User: The target is an adenylate/guanylate cyclase domain-containing protein from Bradyrhizobium: MEQEQPVRVGRRLSAIVAADVAGYSRLMGLDEVGTVRTLREHRAVIDVIVARHGGRLVKTIGDGVLLEFPSVVDAVECAVAVQAAMAQRNEGVPVDRRMLFRIGVNLGDILIDGDDILGDGVNVAARLEGIAEPGGICISSSAYEQVRGKVTVEFT

The starting minibinder is: MEFDADDIAALRPFPAEDEDGRRLLALAIYDPETDELYRFYLDRDGTLWMAPPGEPPRPLVRR

Predicted structure:
Amino acid sequence: MEQEQPVRVGRRLSAIVAADVAGYSRLMGLDEVGTVRTLREHRAVIDVIVARHGGRLVKTIGDGVLLEFPSVVDAVECAVAVQAAMAQRNEGVPVDRRMLFRIGVNLGDILIDGDDILGDGVNVAARLEGIAEPGGICISSSAYEQVRGKVTVEFT
Amino acid sequence: MEFDADDIAALRPFPAEDEDGRRLLALAIYDPETDELYRFYLDRDGTLWMAPPGEPPRPLVRR
């Protein structure tokens, strides 16, 4: 019997990122094959950037992703880098055909369920994603308070 | 909430466009406890703007 320890449902404060494509149904209606191909290409770039910042893919949700990071600084820097990379990839693409991501970043409590995460921290991240403008980032006040003290800025 | 222009600029807000080419907010900060949403964007002149909850946007000046 390997049951000398009780099964523990873990909880932790975590940096959570939720992202999806703004107007995905519209893009699919314009060019279904092209939209699927573009999403795959952008996701490949996003996956590299996420790994570079120490993030992990928790799961995919339709055209969206749920990510977890070891620190909120890493999460915010990743979100900024992703949007910069997508903006560069959208150069030369007609405005009505651009694939734009909405990104929400939260620092909040989660429940650990194997490789999955659940709970209020995840729900807030999803709400921030829904608030974010296409091509933009919405962060929670808790996430902002953590990152503001970690960025070096020159004042003149 | 008070915001320092250099702290916001360090998060690199950049212009985004909707399907009509209009400028969009690049960054928002949301407090789920108070339900307050602050929106930030950078105009073409390089001026950083902040829209507080329920108020028109105003410049967020550097010291």

Where do they meet?

Reply: The binder's first strand forms backbone hydrogen bonds with target Ile137, Ile139 and Ser141, while its opening loop and first helix gather around target Tyr144. All structures and binding effects here are computed from modelled interfaces, not measured.

User: What would you expect from the binder swap L25P?

Reply: Stronger predicted binding, so it stays. Loop residue Leu25 only grazes target Gly136, whereas proline rests against Glu133. Its rigidity may also steady the approach to the first strand.

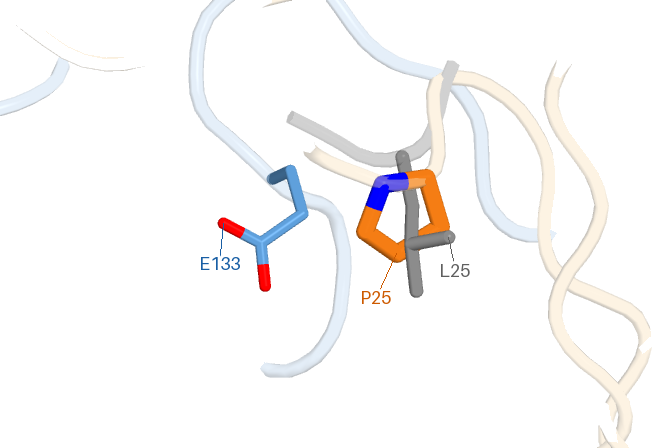
L25P, with the old side chain gray, the new one orange and target Glu133 blue. These views use one predicted model apiece and draw its polar contacts as dashes; the discussion ignores those that don't recur across predictions.

User: Tell me whether adding F3Y and P32M affects binding.

Reply: Predicted binding weakens, so both loop swaps are dropped. Either ring at position 3 meets target Tyr144. Met32 gains target Val124, Ser140 and a backbone hydrogen bond to Ser141, but binder Met1 and Asp31 lose their packing against Ser141.

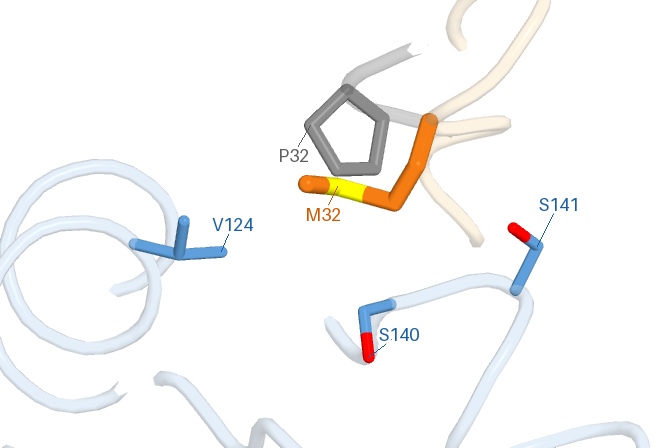
P32M with target Val124, Ser140 and Ser141.

User: If the best design so far acquires Y30L, which way does binding move?

Reply: Probably nowhere, by prediction, so Tyr30 stays. Leucine keeps the strand's backbone bonds but loses target Ile131 and the hydrogen bond to Arg127, suggesting those contacts are dispensable.

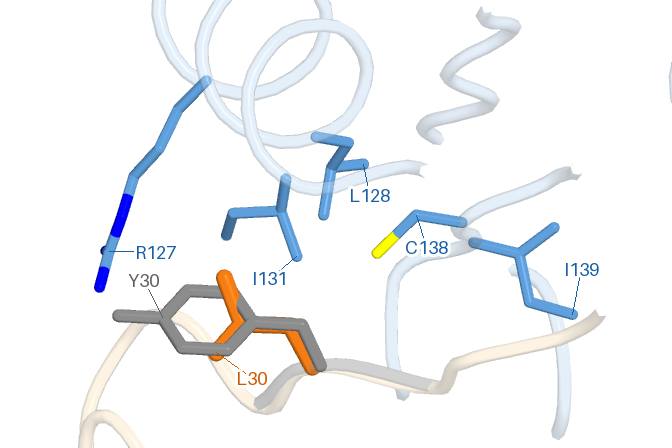
Y30L with target Arg127, Leu128 and Ile131.

User: What would you expect from L11Y?

Reply: Expect weaker binding, so Leu11 stays in the first helix. Tyrosine adds target Val76 and Val147 to leucine's contacts, but binder Asp7 and Arg12 lose packing. The larger ring may displace its neighbours.

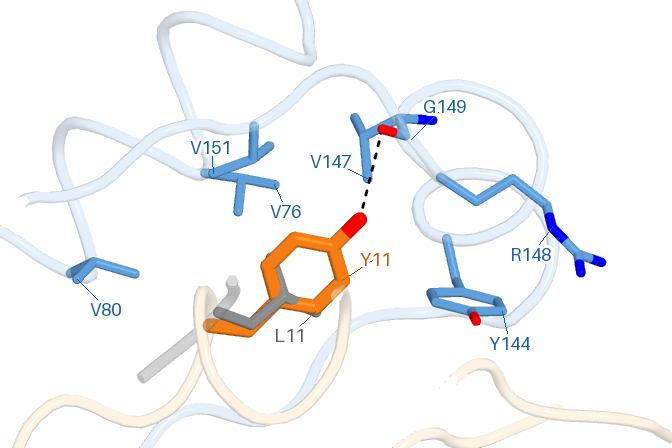
L11Y with target Val76, Tyr144, Val147 and Val151.

User: Does F14R affect binding?

Reply: It isn't predicted to, and Phe14 stays. Both side chains reach target Ala84 from a loop, so that contact apparently needs no ring.

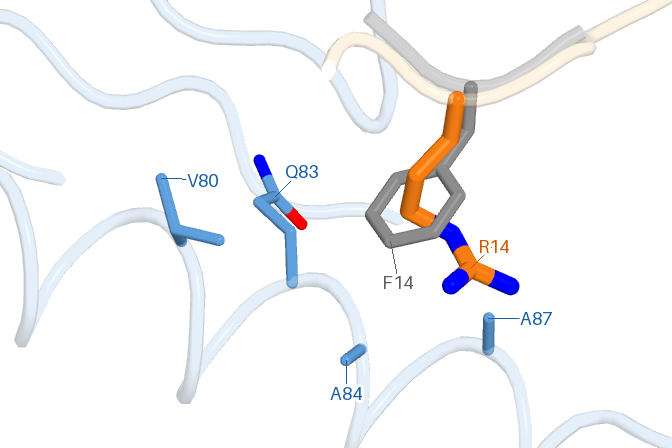
F14R with target Gln83 and Ala84.

User: Which way would binding move with L11M and I29V?

Reply: It stays flat in the model, so this mutant is set aside. Met11 trades target Val151 for Val76 and Ile139, and strand residue Val29 adds target Ser141. Binder Asp7 loses its salt bridge to target Arg148. Gains and losses may cancel.

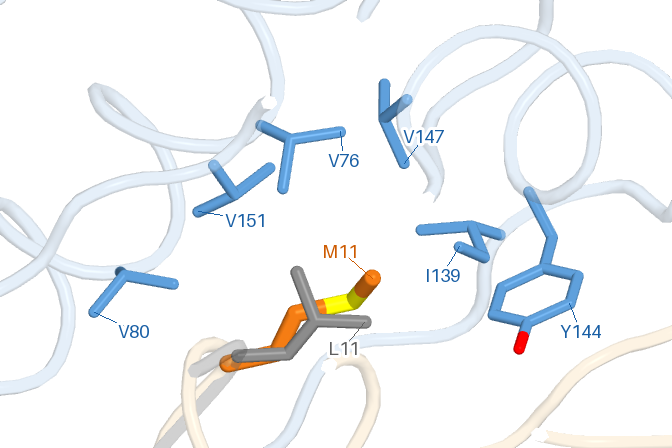
L11M with target Val76, Ile139, Tyr144 and Val151.

User: What should I expect from A26S with I29V?

Reply: Expect stronger binding, and both swaps carry forward. Ser26 keeps the backbone bond to target Ile137, while Val29 retains target Ile139 and Tyr144 and adds Ser141. Valine suits strands, but neither swap is tested alone, so the credit goes to the pair.

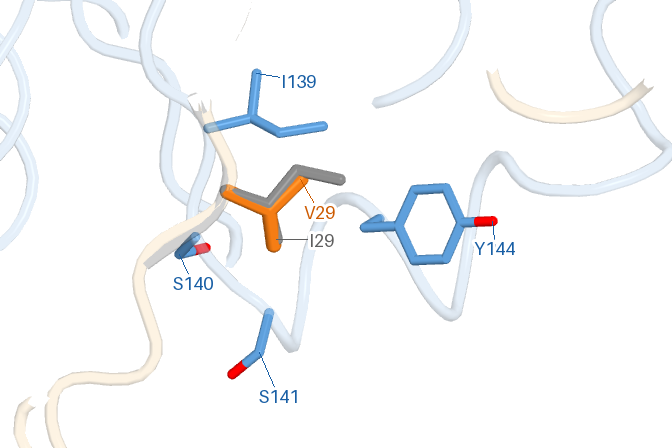
I29V with target Ile139, Ser141 and Tyr144.

User: Tell me whether F14K with P32I matters.

Reply: It seems to: predicted binding weakens, and neither is kept. Position 14 only skims the target either way. Position 32 shifts from target Val124 to Ser140 and Ser141, while binder Val29 and Tyr30 lose packing. Removing proline may unsettle the adjoining strand.

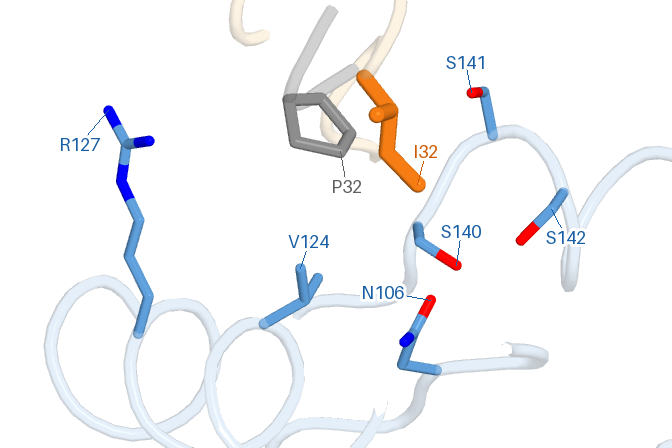
P32I with target Val124, Ser140 and Ser141.

User: Suppose the best design so far acquires F3R and Y30F. Where does binding go?

Reply: Sharply downward, by prediction, so both are discarded. Beforehand, Phe3 touches target Tyr144, and Tyr30 lies against target Arg127, Leu128 and Ile131. The mutant cannot be placed reliably, so contacts offer no explanation. The tolerance of Y30L casts suspicion on F3R, without proving it responsible.

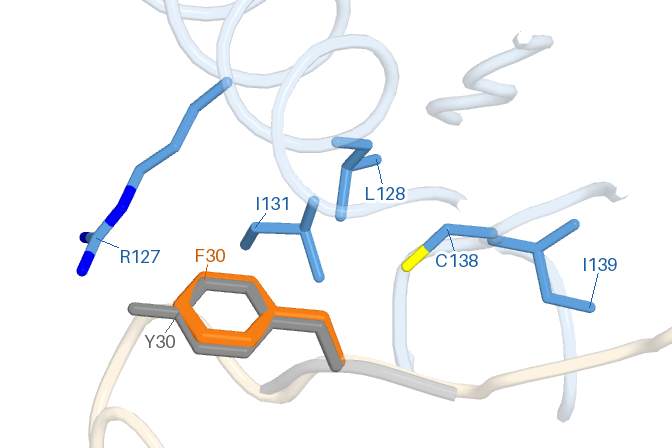
Y30F with target Arg127, Leu128 and Ile131.

User: What would you expect from M1W?

Reply: Expect much weaker binding, so Met1 stays. Tryptophan keeps target Ser141 and Tyr144 and adds Glu145, while binder Pro32 loses target Val124. Its bulk may fit poorly, though these contacts hardly explain so large a drop.

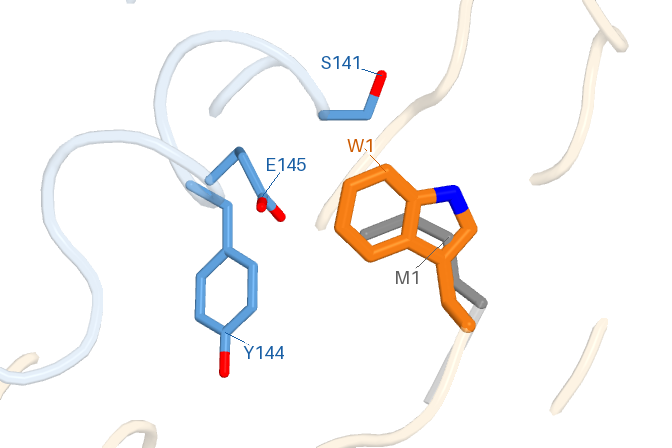
M1W with target Ser141, Tyr144 and Glu145.

User: Does A16L affect binding?

Reply: It seems to: predicted binding improves, and the swap is kept. Ala16 has no lasting contact, but the longer leucine reaches from its loop to target Gly135. Binder Leu11 gains target Val147, Glu19 gains target Val95, and Asp35 forms a salt bridge with target Arg127, suggesting a wider settling of the interface.

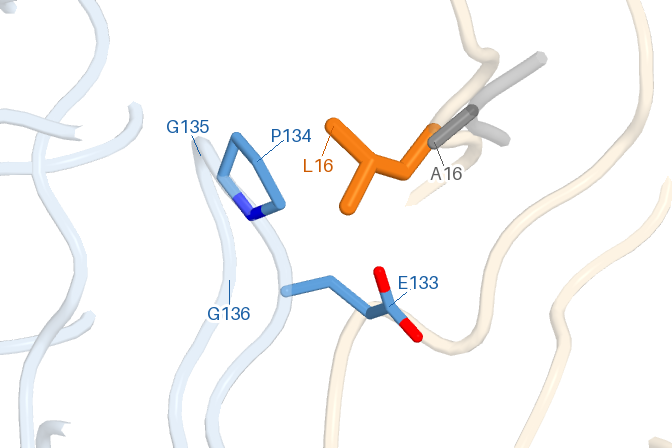
A16L with target Pro134 and Gly135.

User: Which direction would P25Y take binding?

Reply: Downward, the model suggests, so Pro25 stays. Both residues touch target Glu133. Since proline outperforms leucine too, its backbone constraint may be what counts.

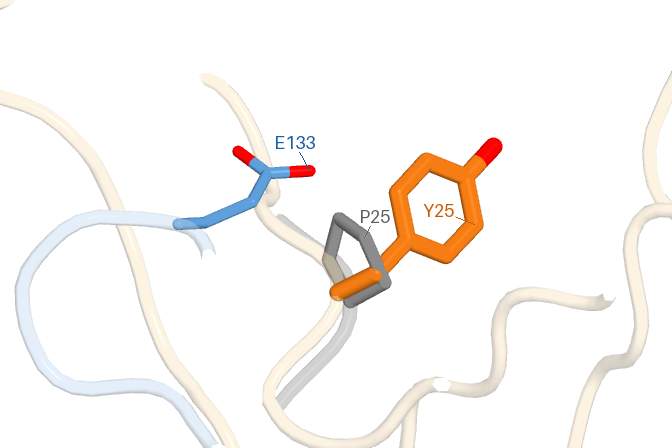
P25Y with target Glu133.

User: What do you expect of P32E?

Reply: Expect roughly unchanged binding, so Pro32 remains. Proline now only brushes the target, whereas glutamate hydrogen-bonds to target Ser141 and Ser142. Binder Val29, Tyr30 and Asp31 lose packing, perhaps offsetting the new bonds.

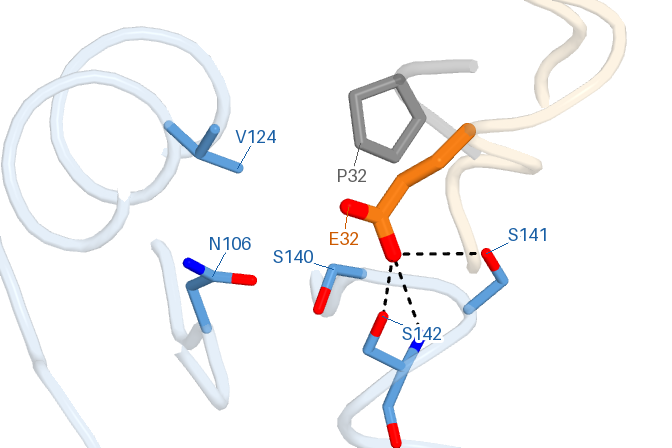
P32E with target Ser140, Ser141 and Ser142.

User: Tell me whether D31S changes binding.

Reply: It doesn't appear to in the model, and Asp31 stays. Serine gives up this strand position's hydrogen bond and close contact with target Ser141, while binder Pro32 regains target Val124. That bond seems nonessential.

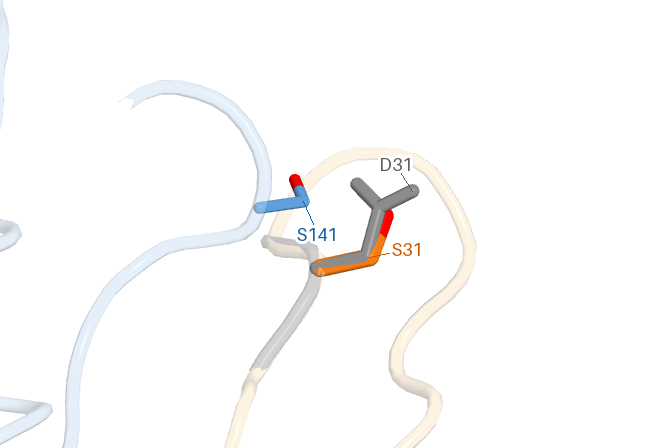
D31S with target Ser141.

User: If the binder acquires P13L, where does binding move?

Reply: It is predicted to stay level, so Pro13 remains. Neither loop residue holds a target contact. Binder Phe14 gains target Val80 and Ile137, possibly compensating as Asp7 and Leu11 lose target Tyr144.

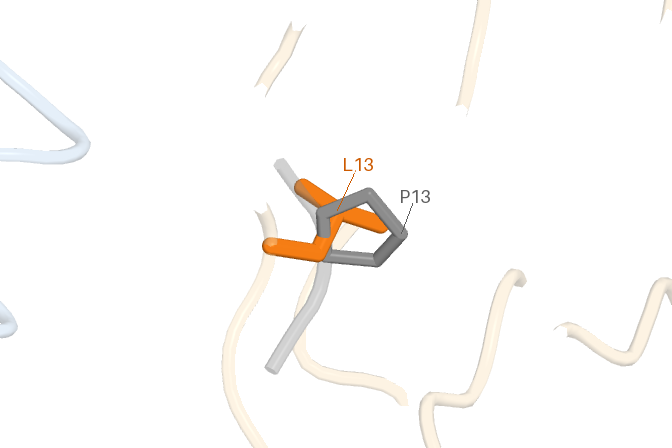
P13L, with no target residue close enough to draw.

User: What would you expect from R12Y with S26V?

Reply: Expect far weaker binding, so neither is adopted. Loop residue Arg12 grazes target Val80, while tyrosine finds no stable partner. Val26 keeps the backbone bond to target Ile137, but binder Leu24 loses target Glu133. These modest changes leave the size of the drop unexplained, and either swap could be responsible.

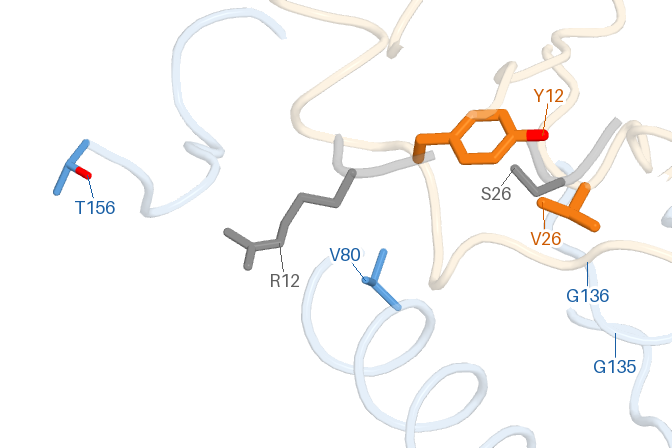
S26V and R12Y with target Val80, Gly135 and Gly136.

User: Which design is best overall?

Reply: The mutant carrying L25P, A26S, I29V and A16L, which has a confidently modelled interface and is predicted to bind far better than the start: MEFDADDIAALRPFPLEDEDGRRLPSLAVYDPETDELYRFYLDRDGTLWMAPPGEPPRPLVRR

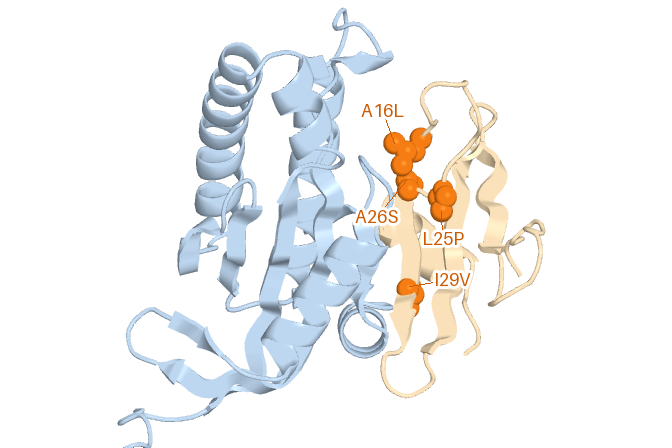
The final complex, with the target pale blue, the binder pale orange and the changed side chains as orange spheres.

User: What does this target want from a binder?

Reply: The predictions favor a strand whose positions 26, 28 and 30 pair through the backbone with target Ile137, Ile139 and Ser141. Hydrophobic binder residues Met1, Phe3, Ile8, Leu11 and Val29 surround target Tyr144, while acidic Asp7 and Asp35 meet target Arg148 and Arg127.

On the binder, they also favor proline at 25, leucine at 16, and serine at 26 together with valine at 29. Position 30 accepts tyrosine or leucine, and 13, 14 and 31 tolerate the single swaps tried.

They disfavor large aromatics at 1, 11 and 25, and the pairs F3R with Y30F and R12Y with S26V. Methionine and isoleucine at 32 are suspect, though each is tried only alongside another swap. Extra contacts alone do not ensure better predicted binding, especially when existing ones are lost.